The target is the large ribosomal subunit protein uL29 from Campylobacterales: MKMKFIELKDKDINELKSMLKEKKAELFKLRLELKTMQLTNPSQIAVVRKDIARINTAISAKENS

Our starting binder is a nanobody of 121 residues: QVQLVESGGGMVQPGGSLRLSCAASGFTLRDSDNHWVRRAPGKGPEWVSTIFKGDSSTSYADSVEGRFTISRDNAKNTLYLQMNSLKPEDTALYYCAKEEIYDYYDSIVYWGQGTQVTVSS

Here is the predicted structure of the unmutated complex.
Amino acid sequence: MKMKFIELKDKDINELKSMLKEKKAELFKLRLELKTMQLTNPSQIAVVRKDIARINTAISAKENS
Amino acid sequence: QVQLVESGGGMVQPGGSLRLSCAASGFTLRDSDNHWVRRAPGKGPEWVSTIFKGDSSTSYADSVEGRFTISRDNAKNTLYLQMNSLKPEDTALYYCAKEEIYDYYDSIVYWGQGTQVTVSS
């Protein structure tokens, strides 16, 4: 499921940083599953990377306001 | 060179507790995200927990949340996993792991020999 910026803009910076860390752990899990040929849907990696990018953008917006 | 050495495994009854240790050398644990991973018999690796660099916040797999606690002693360069309320399904070879992201698509995962945890009545 893709994450949209509008869903992130109302969250405070601490929530965003927590979400970022959860997504980074999820990315590690997916990369581990790919390396061991357990991952049935490799596009999940791209989805999580896009989520990380959107969370980073939301964090940057908070820091600039 | 990066080296990770796990210890502290053993046999324990359901409901019991164990504390795993991971001695790291060749890098500073505080400067990276650090993970615990386990392999149950006949299965591939399963992510267990992460402790993040910086603020040392933590994340857990749903199957262990509330029962396991990851921690780090920066002075000893040692990672720990406190395992409480152990169940037979926690039986596995437990590894500590460090991922080094090489570029956009590639990473290297470092892990040790593992330490065996067996939960059986």

The site is mostly helical. The target offers a hydrophobic patch, Phe28 and Leu32, among basic residues that include Lys21, Arg31, Lys35 and Arg49. The binder covers the patch largely with framework residues, while its CDR2 loop meets Lys21 and its CDR3 loop reaches Lys35 and Arg49. Numbering runs sequentially along each chain, with no antibody scheme. All structures and binding effects here are computed, and it would take experiments to confirm them.

We begin with two binder mutations, Tyr105→Arg and Ser107→Asn. Tyr105 grazes the target's Arg49, and Ser107 has a backbone hydrogen bond with its Lys35. One would expect this variant to bind far more tightly than the starting design, and it becomes the running best. Asn107 keeps the backbone bond and adds a hydrogen bond to Lys35, although the binder's Val109 leaves that lysine. Arg105 only brushes the target's Arg31 and Arg49. Asparagine's longer, amide-bearing side chain may suit the lysine, but we cannot divide the credit.

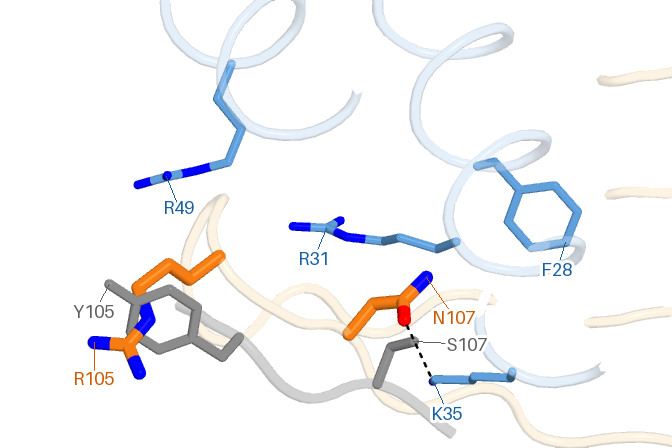
Ser107→Asn and Tyr105→Arg, with old side chains gray, new ones orange, and target Phe28, Arg31, Lys35 and Arg49 blue. Dashes in these pictures mark polar contacts in a single prediction; the text follows the consensus of the predictions, so the two can differ.

Round two tries Phe52→Trp and Asp106→Tyr. Phe52 rests against the target's Lys21, and Asp106 now forms a salt bridge with its Lys35. The result is a predicted loss of affinity. Trp52 spreads across target Lys21, Lys24 and Ala25, while Tyr106 finds no lasting partner. The wider packing apparently fails to repay the lost charge pair.

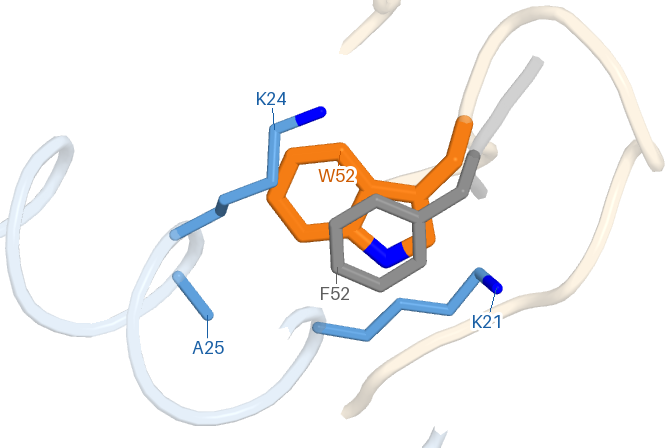
Phe52→Trp beside target Lys21, Lys24 and Ala25.

Next come His35→Leu, Tyr104→Glu and Asn107→Asp. His35 lies against the target's Phe28, Tyr104 has a backbone hydrogen bond with its Arg49, and Asn107 holds its Lys35. Checked in silico, this looks like a large downgrade. No reliable bound structure emerges, so we cannot trace the loss to any one mutation.

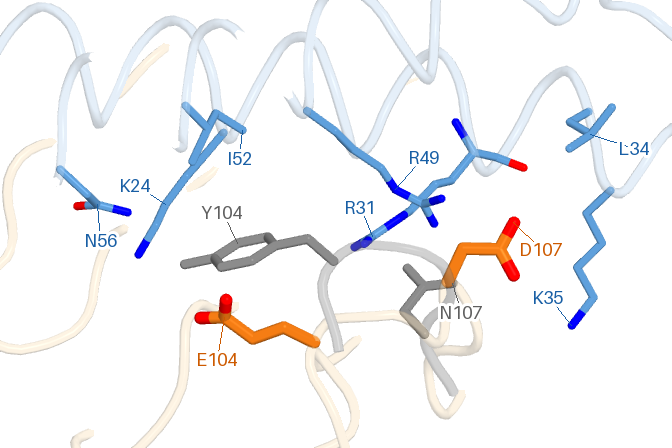
Tyr104→Glu and Asn107→Asp, with target residues including Arg31, Lys35 and Arg49.

Round four pairs Phe52→Glu with Glu99→Gln, at positions that touch the target's Lys21 and Phe28, respectively. Introducing them sharply decreases predicted affinity. An acid near a lysine sounds attractive, but the binder's placement becomes uncertain, and lost aromatic packing is only a guess at the cause.

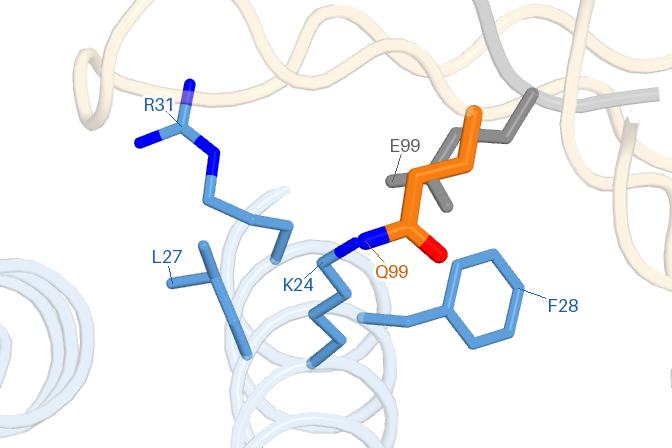
Glu99→Gln among target Lys24, Leu27, Phe28 and Arg31.

Now take Ser59→Met, Glu99→His and Asn107→Tyr. Ser59 skims the target's Ala25, Glu99 leans on its Phe28, and Asn107 bonds to its Lys35. Versus the running best, this is predicted to be much the weaker binder. Met59 reaches target Glu22 and Ala25, Tyr107 settles on Arg31, and the binder's Asp33 pairs with the target's Lys24. Yet His99 loses Phe28, and position 107 gives up its hydrogen bonds. Those losses plausibly outweigh the additions.

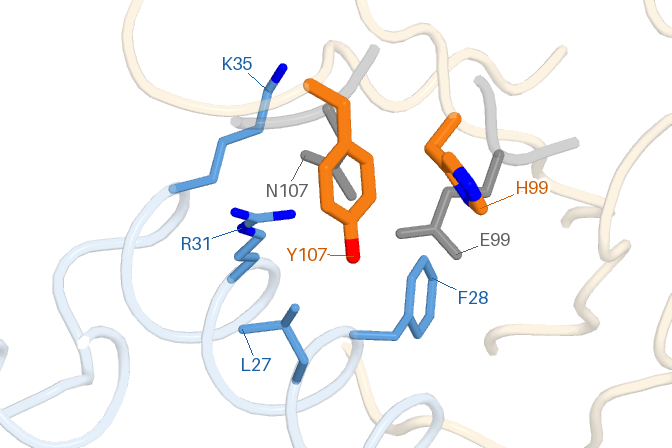
Asn107→Tyr and Glu99→His near target Leu27, Phe28, Arg31 and Lys35.

Round six combines Ser57→Gly with the reversion Arg105→Tyr. Ser57 touches and hydrogen-bonds to the target's Lys21, while Arg105 lightly contacts its Arg31 and Arg49. We would expect weaker binding than the running best. Gly57 hardly reaches Lys21, and Tyr105 makes a backbone hydrogen bond with Arg49. Either the missing hydroxyl or the missing arginine could be responsible.

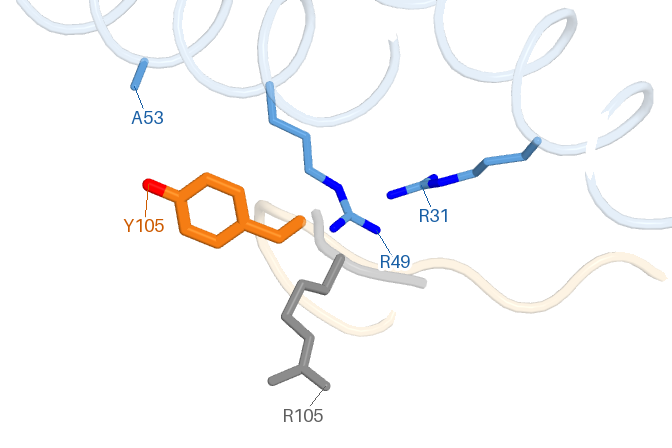
Arg105→Tyr beside target Arg31, Arg49 and Ala53.

In round seven, Phe52→Trp and Asn107→Tyr alter the packing on the target's Lys21 and the hydrogen bonding to its Lys35. Predicted affinity falls. Trp52 again extends to target Lys24 and Ala25, and Tyr107 again lies against Arg31. As in round two, extra aromatic contact seems a poor trade for a polar link to Lys35.

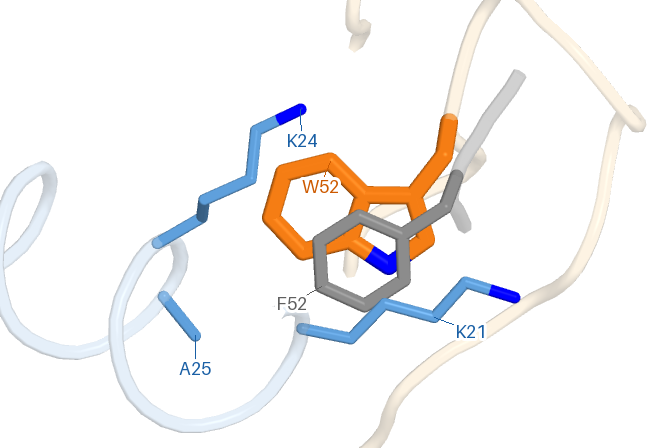
Phe52→Trp with target Lys21, Lys24 and Ala25.

Then we have Phe52→Tyr and Asp106→Trp, replacing the ring on the target's Lys21 and the acid paired with its Lys35. In silico, this looks like a severe downgrade, with no dependable model of the complex. Tryptophan cannot form that salt bridge, which may matter, though the change at 52 could contribute too.

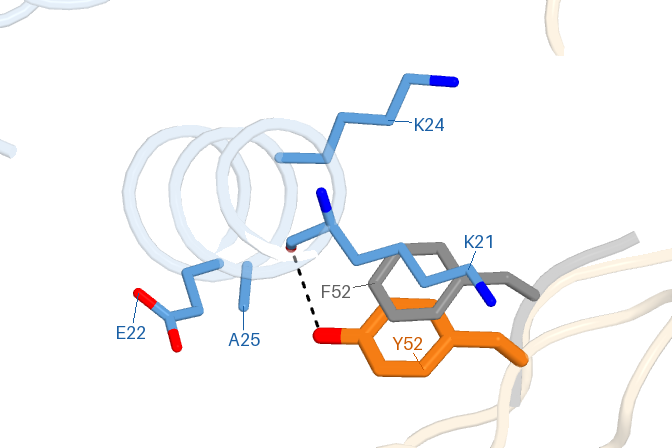
Phe52→Tyr near target Lys21, Glu22, Lys24 and Ala25.

Round nine brings His35→Asn, Ser57→Arg and Asp106→Ser, where the old residues meet the target's Phe28, Lys21 and Lys35, in that order. These mutations greatly reduce computed affinity. The binding geometry is too uncertain to read, but putting a positive charge near one lysine while removing a negative charge from another is plausibly unfavorable.

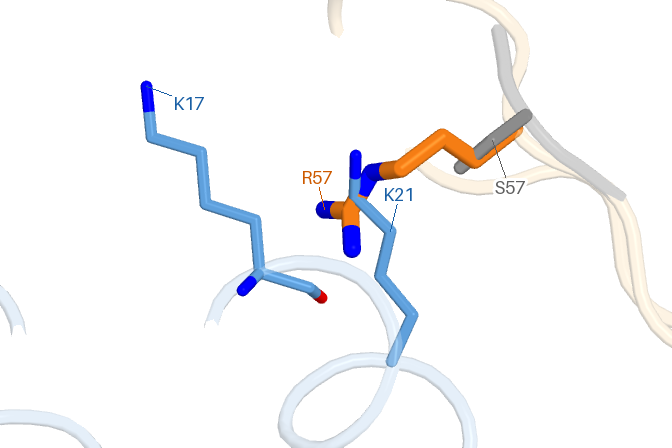
Ser57→Arg near target Lys17 and Lys21, with the variant overlaid on the earlier design's pose.

Round ten tries Ser59→Asn and Glu99→Met. Ser59 just reaches the target's Ala25, and Glu99 sits against its Phe28. Against the running best, the variant is predicted to be far weaker. Asn59 has no steady partner, whereas Met99 nestles against target Leu27, Phe28 and Arg31. The binder's Ala97 gains Phe28 and its Asp33 pairs with target Lys24, but its Lys53 also approaches that like charge. Meanwhile, binder Trp47 loses target Ala25, and Tyr104 loses its backbone bond with Arg49. Local packing may come at the expense of the wider fit.

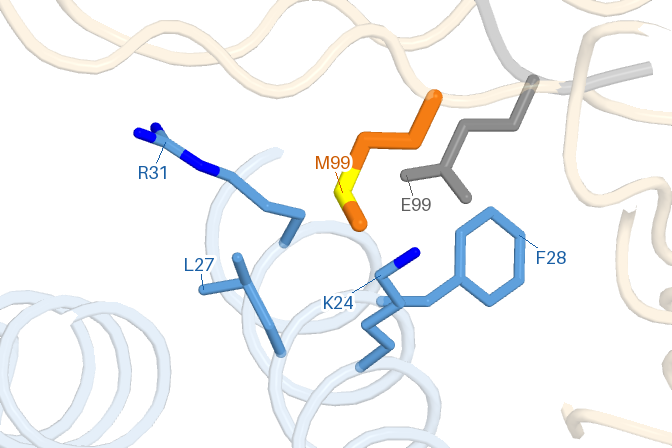
Glu99→Met among target Lys24, Leu27, Phe28 and Arg31.

Next are Ser57→Gly and Tyr104→Asp. Ser57 hydrogen-bonds to the target's Lys21, and Tyr104 has its backbone bond with the target's Arg49. One would expect tighter binding here, and both mutations enter the running best. Asp104 forms a salt bridge with Arg49 and backbone hydrogen bonds with Arg31 and Arg49. Gly57 nearly lets go of Lys21, but the binder's Ser56 picks up a backbone bond there. A short acid among arginines is a likely explanation, though it is not tested alone.

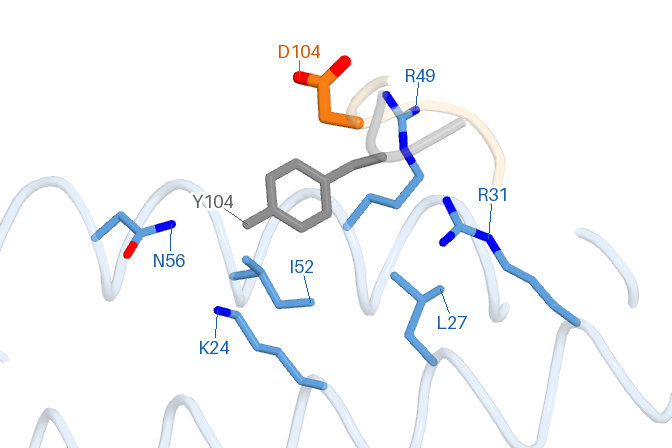
Tyr104→Asp, with target residues including Arg31 and Arg49.

Round twelve makes His35→Arg, Asp104→Met and Asn107→Tyr, at positions holding the target's Phe28, its Arg31 and Arg49, and its Lys35. The prediction is a large affinity loss. There is no trustworthy complex to inspect, but methionine cannot keep the salt bridge, and arginine may be ill suited to so basic a site.

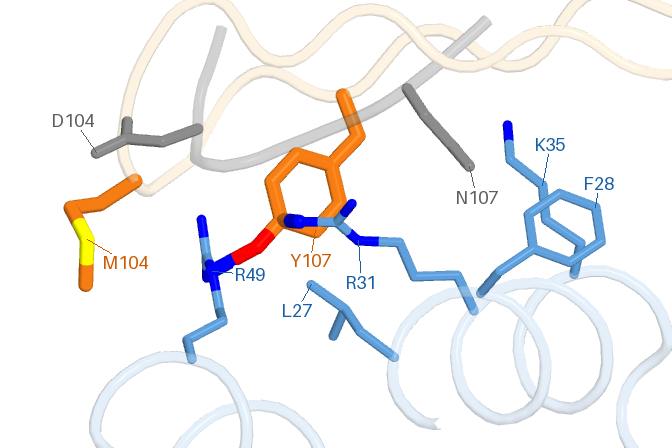
Asn107→Tyr and Asp104→Met near target Leu27, Phe28, Arg31, Lys35 and Arg49.

Now consider Arg30→Gly and Asp103→Ser, at two binder positions with no persistent target contact. Computationally, this looks like a major downgrade. The new residues also stay clear of the target. The binder's Glu99 gains a salt bridge with target Arg31, but Arg105 loses the backbone bond it has by now with that arginine, and Asn107 loses its bonds to Lys35. Perhaps the replaced residues help hold the loops in shape.

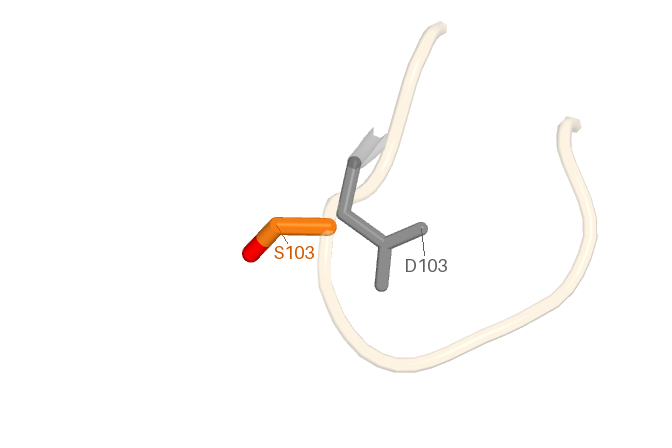
Asp103→Ser, with no target residue near enough to draw.

Round fourteen introduces Glu99→Tyr, Arg105→Trp and Asn107→Gln. On the target, Glu99 touches Phe28, Arg105 bonds to Arg31 and lies along Arg49, and Asn107 bonds to Lys35. Together the mutations steeply lower modelled affinity. The binder cannot be placed with confidence, so crowding by the larger side chains remains conjecture.

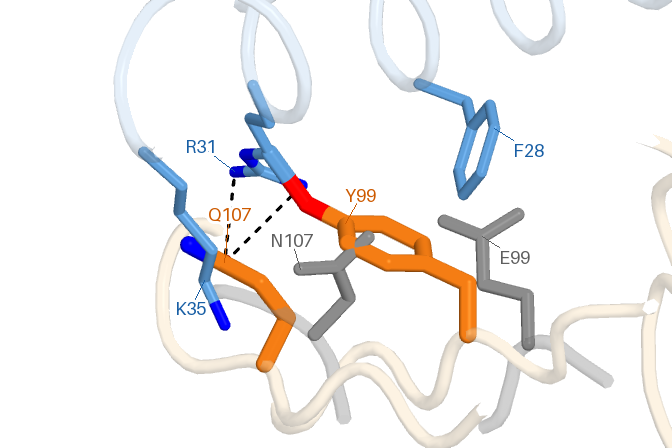
Asn107→Gln and Glu99→Tyr beside target Phe28, Arg31 and Lys35.

We turn to Asn107→Ser and Ile108→Glu. Asn107 hydrogen-bonds to the target's Lys35, while Ile108 has no stable contact. Versus the running best, this is predicted to be a far weaker binder. Ser107 merely grazes target Arg31, and Glu108 finds no partner. Losing the hold on Lys35 again fits the result, although the new acid could also disturb the loop.

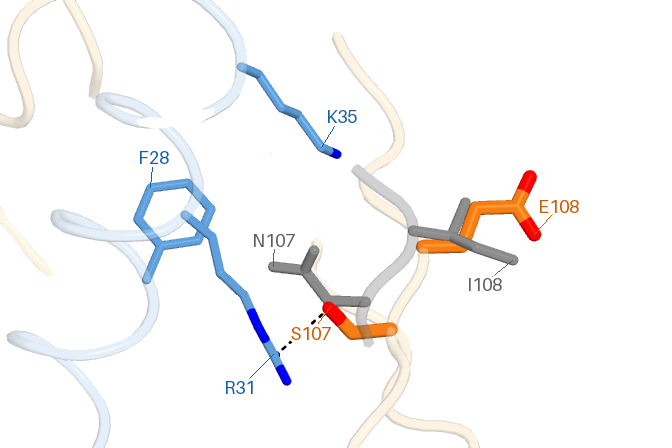
Asn107→Ser and Ile108→Glu near target Phe28, Arg31 and Lys35.

Round sixteen combines Ser56→Gly, Tyr102→Ile and Ile108→Lys. Only Ser56 steadily engages the target, through a backbone hydrogen bond with Lys21. We would expect this variant to bind more tightly, and all three mutations are kept. None of the new residues makes lasting contact, but the binder's Asp55 regains a salt bridge with Lys21 that it has in the starting design. Glycine may let CDR2 adjust; the contacts say nothing about the other two changes.

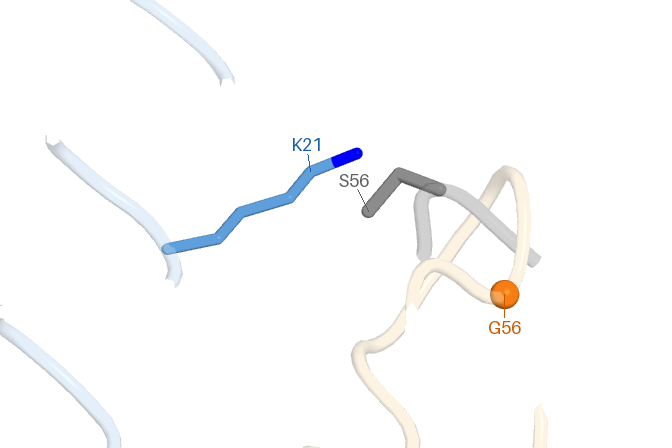
Ser56→Gly beside target Lys21.

That variant is the overall best, with a confidently modelled interface and far stronger predicted binding than the start. It carries Ser56→Gly, Ser57→Gly, Tyr102→Ile, Tyr104→Asp, Tyr105→Arg, Ser107→Asn and Ile108→Lys.

Here is its sequence: QVQLVESGGGMVQPGGSLRLSCAASGFTLRDSDNHWVRRAPGKGPEWVSTIFKGDGGTSYADSVEGRFTISRDNAKNTLYLQMNSLKPEDTALYYCAKEEIIDDRDNKVYWGQGTQVTVSS

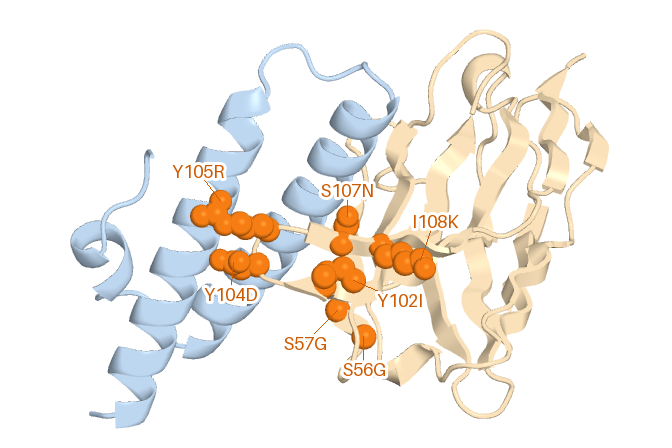
The final complex, with the target pale blue, the binder pale orange, and side chains that differ from the start as orange spheres.

So what does this target want? Since mutations always come in groups, each preference is an inference. The predictions favor keeping the target's Phe28 and Leu32 covered by the binder's hydrophobic Val37, Pro45, Trp47, Val109 and Trp111, none of which is varied here, with His35 and Glu99 alongside Phe28.

Around that core, they favor well-placed polar partners for the target's basic residues: Asp104 for Arg49, Asn107 for Lys35, and Asp55 for Lys21, with Phe52 providing aromatic packing there. They also favor retaining Asp106, which pairs with Lys35 along the way, and they accommodate Arg105, which has a backbone bond with Arg31 despite its like charge near Arg49.

They disfavor trading the polar links to Lys35 for bulky aromatics, replacing His35, Phe52 or Glu99, and adding acids indiscriminately just because the site is basic. They also favor leaving the binder's Arg30 and Asp103 in place, since residues that make no steady contact may still position those that do.